Target: an LTXXQ motif family protein from Oxalobacteraceae.

Target sequence: MKKYITALVSTLLISGAYAQTPAVTAGAAASVPVSASAPASPASMAKSDAKRDQANEKHIKELHTKLKITKEQETLWDTVAKTMRDSANEIDKVIDKRESLIPSATAIDDLNAYADIAQAHADSVKKLSMVFGPLYAAMSDTQKKEADEIFTQRGHAGKDQRISAK

Starting minibinder sequence: DRRRRLFDRMLDLMRRFYERLEAALGGPGGPLFAFLSVQTLQEYFLFYNRFYIVDDDDDEEEMMELIEDRAERIVARVAR

All structures and binding changes here are a model's predictions, not measurements.

## Trial 1

Q: Would glutamate 19 to arginine and tyrosine 52 to phenylalanine make the starting binder better?

A: Probably, yes. In helix 1, Arg19 gains contact with target Val32. In the loop after helix 2, Phe52 gives up a hydrogen bond to target Asn56, keeps packing against Asn56 and His59, and adds Met84. Either mutation could be responsible. Both carry forward into the reference, the best design so far.

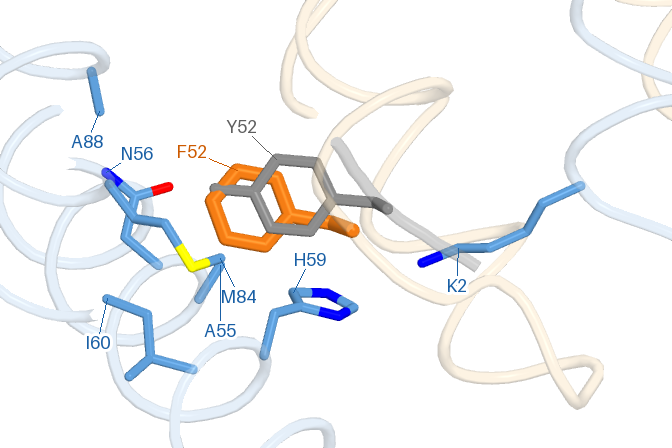
Tyrosine 52 to phenylalanine near target Asn56, His59 and Met84, with the old side chain gray, the new orange and the target blue. Throughout, dashed lines are the polar contacts of just the one model drawn; some don't hold up in repeat predictions, and the text doesn't count them.

## Trial 2

Q: Does arginine 20 to tyrosine give a better or a worse binder?

A: A far worse one, by prediction, with no reliable docking. Arg20, in helix 1, only grazes target Pro33, Val34 and Ser35, so its contacts do not explain the loss. The reference stands.

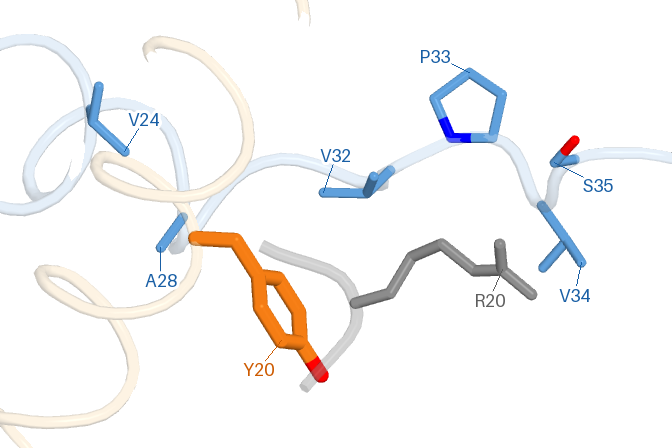
Arginine 20 to tyrosine, overlaid on the reference pose near target Pro33, Val34 and Ser35.

## Trial 3

Q: Do arginine 15 to leucine and tyrosine 18 to glutamine weaken binding?

A: No, predicted binding is about the same. Both helix 1 positions had little target contact. The binder shifts, with Leu15 meeting target Leu12 and Gln18 brushing Leu13 and Gly16, but other contacts with Leu13 disappear. Neither mutation is kept.

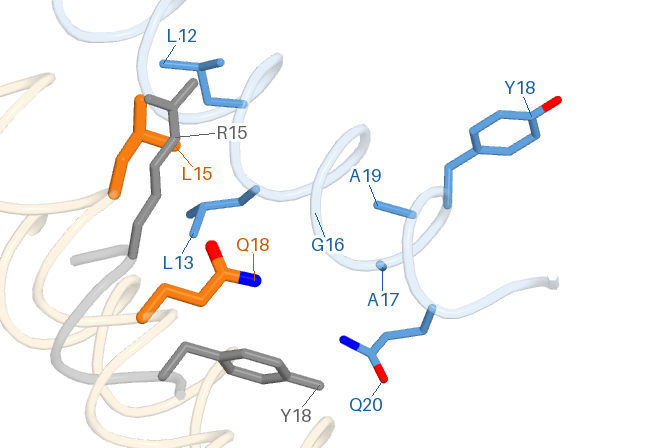
Arginine 15 to leucine and tyrosine 18 to glutamine near target Leu12, Leu13 and Gly16.

## Trial 4

Q: Would leucine 46 to glutamate improve the binder?

A: Probably not; it looks far worse, and the model cannot place it confidently. Leu46, in helix 2, rests against target Ser10. Burying a charge in place of a hydrophobic side chain may be costly here. Leucine stays.

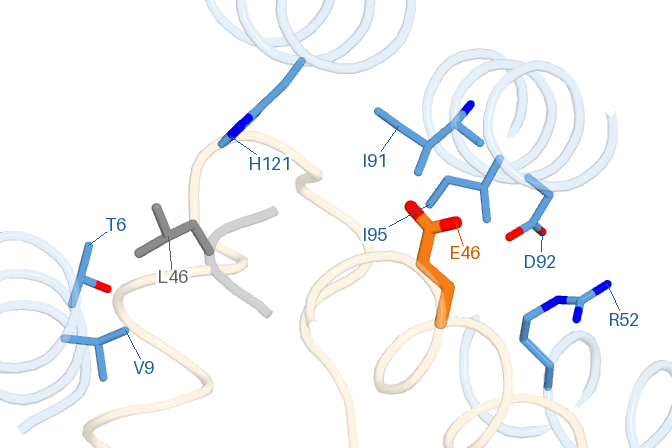
Leucine 46 to glutamate, overlaid on the reference pose near target Val9, Ile91 and His121.

## Trial 5

Q: Is the binder better or worse with leucine 36 to phenylalanine and phenylalanine 51 to serine?

A: It is predicted to be far worse, without a dependable pose. In helix 2, Leu36 fits against target Asp110, Leu111 and Tyr114, and Phe51 against Ser124, Val125 and Leu128. Crowding the first patch or emptying the second could explain this. Both mutations are dropped.

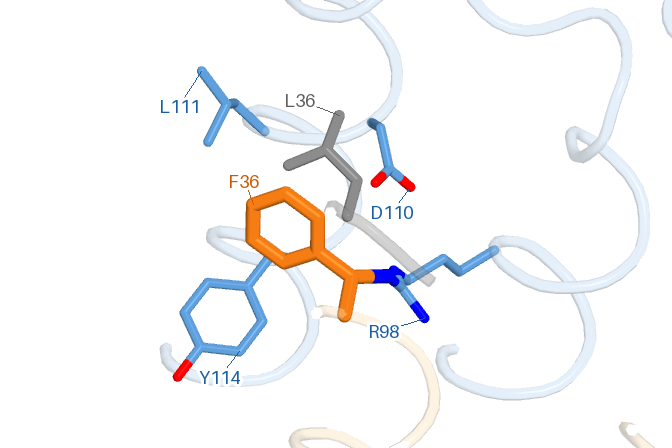
Leucine 36 to phenylalanine near target Asp110, Leu111 and Tyr114.

## Trial 6

Q: Does arginine 70 to glutamate make this a weaker binder?

A: Yes, weaker in the prediction. Arg70, in helix 3, forms salt bridges with target Asp92, Asp96 and Glu99. Glutamate pairs with target Arg52 instead, but abandons those bridges and brings a negative charge near Glu99. This acidic patch seems to prefer a positive partner, so arginine stays.

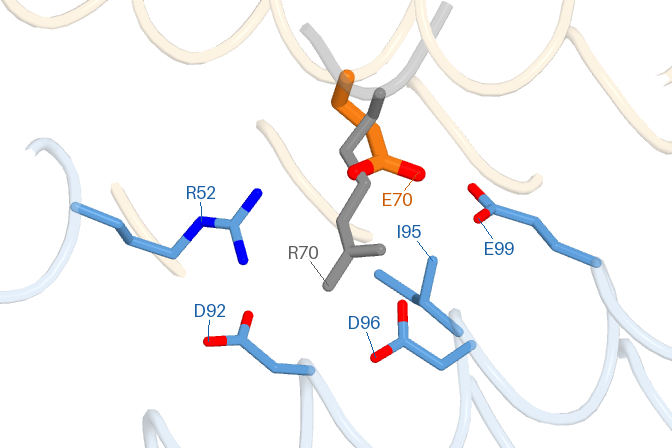
Arginine 70 to glutamate near target Arg52, Asp92, Asp96 and Glu99.

## Trial 7

Q: Would phenylalanine 51 to histidine make the binder better?

A: Probably not; it looks about unchanged. Histidine preserves the packing against target Ser124, Val125 and Leu128 and adds a hydrogen bond to Ser124. A flat ring seems sufficient here, even a polar one. The reference keeps phenylalanine.

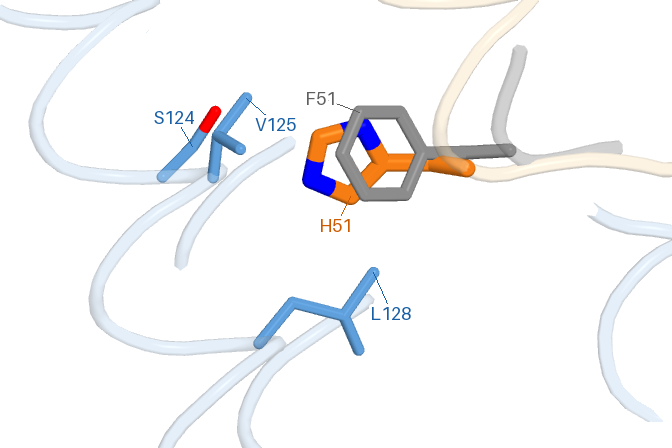
Phenylalanine 51 to histidine near target Ser124, Val125 and Leu128.

## Trial 8

Q: Do phenylalanine 7 to aspartate, phenylalanine 47 to asparagine and isoleucine 53 to proline give a better or a worse binder?

A: A worse one, the model predicts. In helix 1, Asp7 lets go of target Val9. In helix 2, Phe47 spanned target Ser87, Ala88, Ile91, His121 and Ser124, whereas Asn47 reaches only Ile91. In the loop, Pro53 retains target Ile150 but loses Leu63 and a backbone hydrogen bond to His59. The shrunken contact at 47 is a plausible but unisolated cause. None is kept.

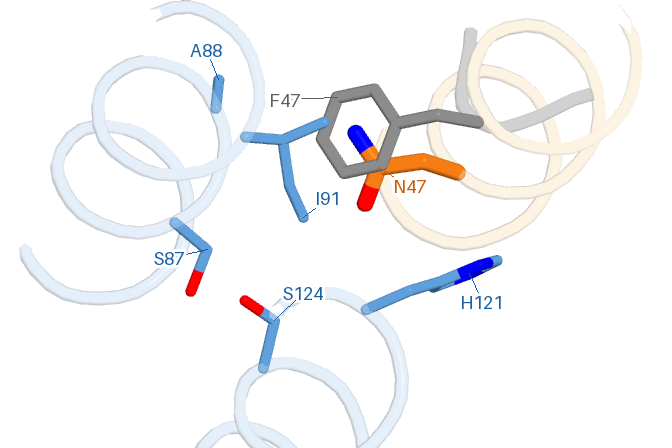
Phenylalanine 47 to asparagine near target Ser87, Ile91 and His121.

## Trial 9

Q: Do phenylalanine 7 to asparagine and arginine 20 to asparagine weaken binding?

A: No, computed binding hardly changes. Position 7 moves from target Val9 to Tyr18, and Asn20 only skims Val32 and Val34. Neither original side chain appears essential, though the reference retains both.

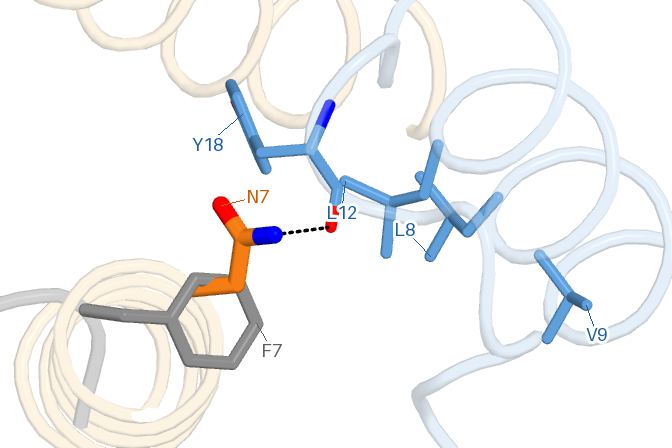
Phenylalanine 7 to asparagine near target Val9 and Tyr18.

## Trial 10

Q: Would glutamine 42 to lysine and asparagine 49 to serine improve the binder?

A: Probably not; it looks much the same. In helix 2, Lys42 loses glutamine's contact with target Leu13, while position 49 goes from no lasting contact to brushing Gln153. These contacts seem minor, and neither mutation is adopted.

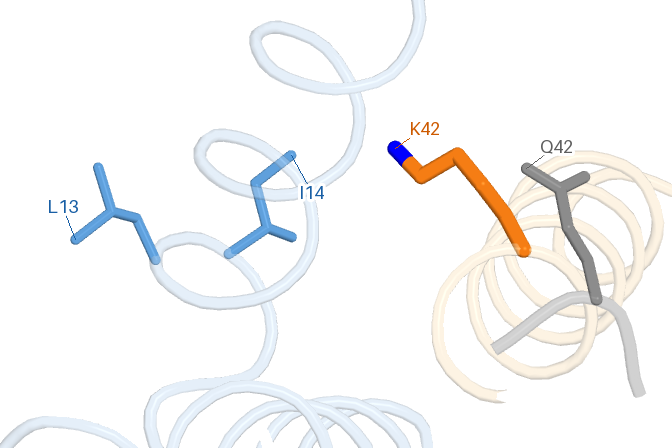
Glutamine 42 to lysine near target Leu13 and Ile14.

## Trial 11

Q: Is the binder better or worse with isoleucine 53 to proline and aspartate 58 to glutamate?

A: Better, by prediction. In helix 3, Glu58 makes a salt bridge to target Lys58 that the shorter aspartate lacked. Pro53 trades isoleucine's packing and backbone hydrogen bond for light contact with target His59, Ile150 and Gln153. The bridge or a stiffer loop might account for the gain. Both enter the reference.

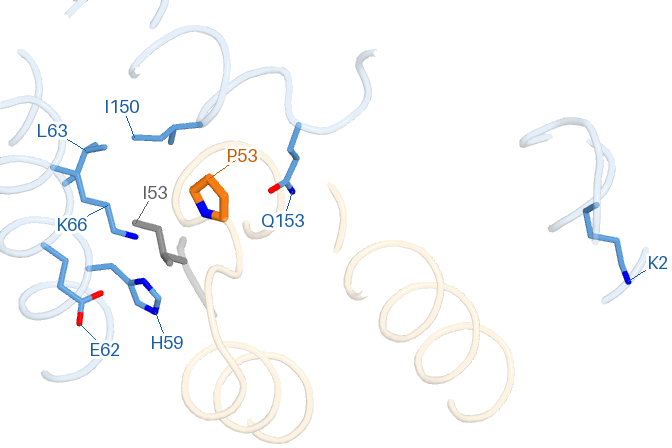
Isoleucine 53 to proline near target His59, Leu63 and Ile150.

## Trial 12

Q: Does phenylalanine 52 to leucine make this a weaker binder?

A: Yes, it is predicted to be far weaker. Phe52 now nestles among target Asn56, His59, Ile60, Met84 and Ala88, while leucine holds only His59 and the binder shifts. The pocket apparently needs a large ring, as hydrophobicity alone does not suffice. Phenylalanine stays.

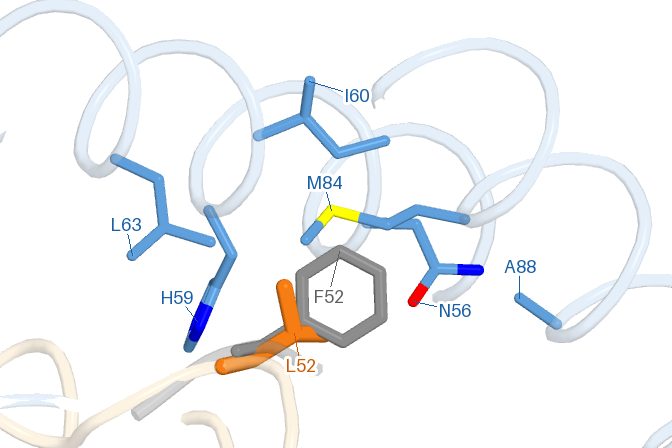
Phenylalanine 52 to leucine near target Asn56, His59, Ile60 and Met84.

## Trial 13

Q: Would leucine 36 to isoleucine, glutamine 42 to isoleucine and valine 75 to isoleucine make the binder better?

A: Probably not; it looks comparable. Ile36 keeps target Asp110, Leu111 and Tyr114, suggesting that a similarly sized aliphatic group fits. Ile42 packs against target Val9 and Leu12, and position 75, in helix 3, still has no stable target contact. The reference is unchanged.

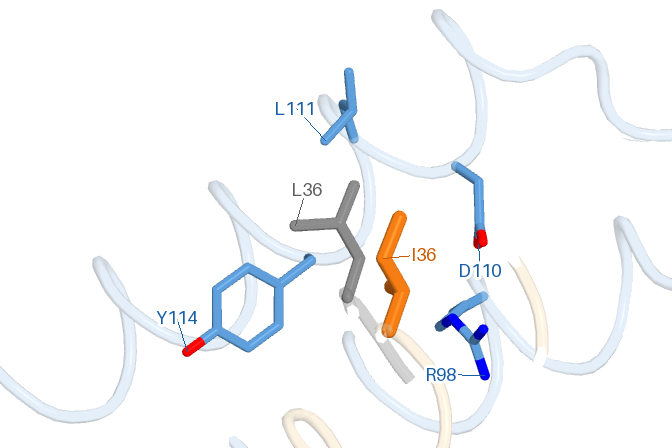
Leucine 36 to isoleucine near target Asp110, Leu111 and Tyr114.

## Trial 14

Q: Do phenylalanine 7 to glutamate and serine 37 to proline give a better or a worse binder?

A: A far worse one in the model, which finds no convincing pose. Phe7 lay against target Leu8, and Ser37 hydrogen-bonded to Arg98. Proline cannot make that side-chain bond and may distort helix 2, although the new charge at 7 could also contribute. Both are discarded.

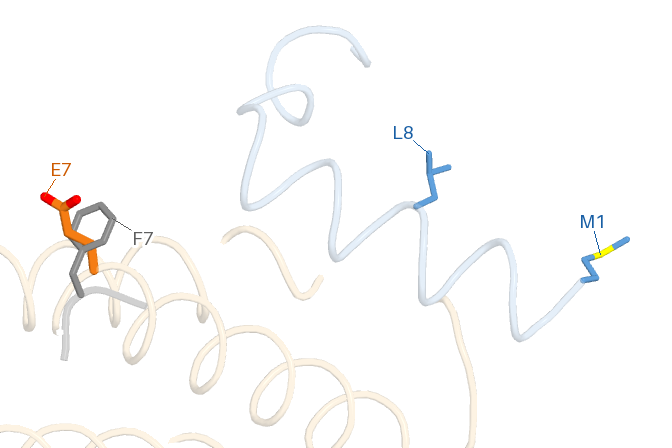
Phenylalanine 7 to glutamate near target Met1 and Leu8.

## Trial 15

Q: Does aspartate 59 to glutamine weaken binding?

A: No, predicted binding is stronger. Asp59, in helix 3, paired with target Lys58 but sat near the like charge of Glu62. Neutral glutamine gives up the salt bridge, stays against target His59 and hydrogen-bonds to Glu62. Replacing repulsion with a bond probably helps, and the binder's Pro53 also gains a backbone bond to His59. Gln59 joins the reference.

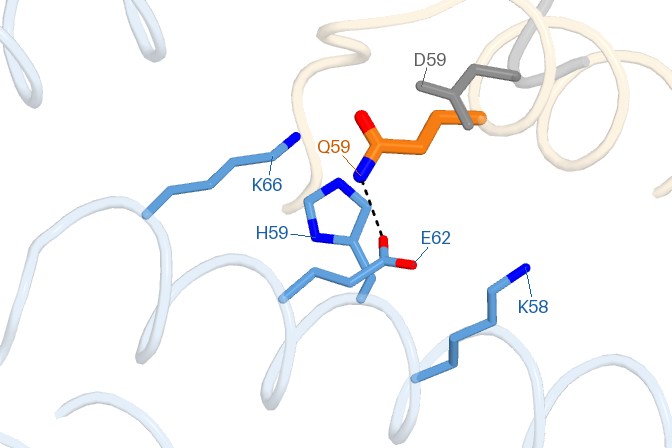
Aspartate 59 to glutamine near target Lys58, His59 and Glu62.

## Trial 16

Q: Would phenylalanine 47 to leucine, asparagine 49 to serine and phenylalanine 51 to tyrosine improve the binder?

A: Probably not; it looks worse. Leu47 keeps target Ile91 and His121 but loses Ser87 and Ala88. Ser49 forfeits a hydrogen bond to target Gln153. Tyr51 exchanges target Val125 for Met84 and hydrogen-bonds to Ser87 and the Ser124 backbone. As in trial 8, losing the ring at 47 accompanies a decline, but is not tested alone. None carries forward.

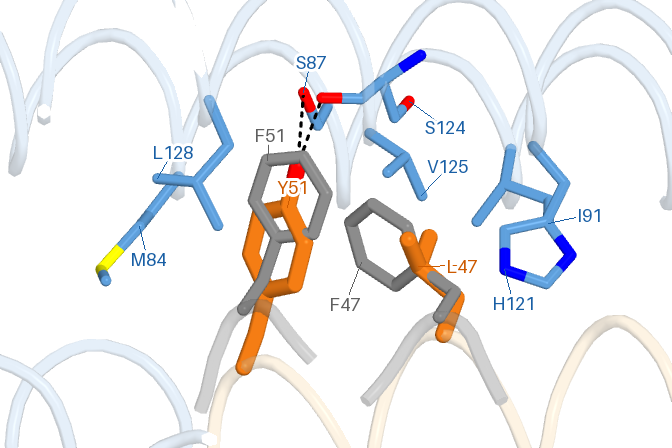
Phenylalanine 51 to tyrosine and phenylalanine 47 to leucine near target Ser87, Ile91 and Ser124.

## Trial 17

Q: Is the binder better or worse with glutamate 43 to leucine, arginine 50 to isoleucine and leucine 66 to isoleucine?

A: Better, according to the prediction. In helix 2, Leu43 sheds hydrogen bonds to target Tyr114 and His121 and packs against Ile117 and His121. Ile50 also drops a bond to His121 while keeping Val125. In helix 3, Ile66 still rests on target Arg52. Nonpolar side chains may suit the surface facing helix 2, though no single mutation can be credited. All three are kept.

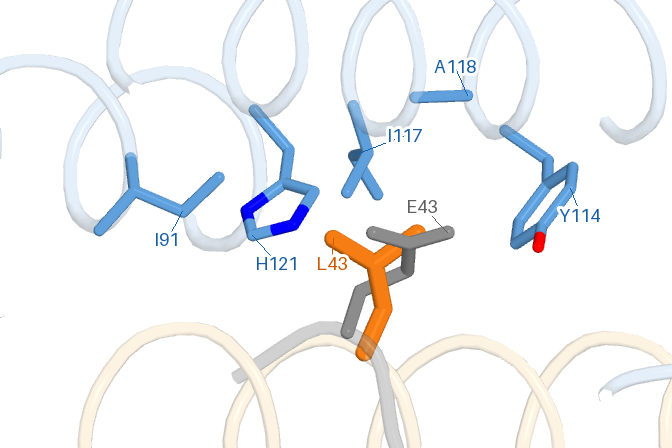
Glutamate 43 to leucine near target Tyr114, Ile117 and His121.

## What the predictions favor

The best design overall comes from trial 17. It is predicted to bind far better than the start, with a confidently modelled interface.

Final sequence: DRRRRLFDRMLDLMRRFYRRLEAALGGPGGPLFAFLSVQTLQLYFLFYNIFFPVDDDEQEEEMMEIIEDRAERIVARVAR

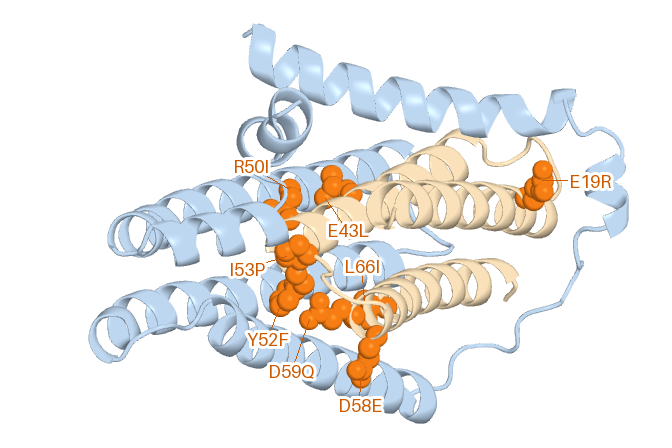
The final complex, with the target pale blue, the binder pale orange and side chains that differ from the start as orange spheres.

The predictions favor a largely hydrophobic helix 2 and loop. The binder's Phe52 fills the pocket around target His59, Ile60 and Met84, Phe47 covers Ile91 and His121, and a ring at 51 meets Val125 and Leu128. Aliphatic side chains suit binder positions 36, 43, 46 and 50, along the target helix running from Leu111 to Val125.

On helix 3, they favor matched polar groups: Arg70 facing target Asp92, Asp96 and Glu99, Gln59 beside Glu62 and, less certainly, Glu58 paired with Lys58.

They disfavor leucine at binder position 52, acidic residues at 46, 59 and 70, and tyrosine at 20. Removing the ring at 47 or 51, or placing phenylalanine at 36 or proline at 37, also looks risky, though these appear only alongside other mutations.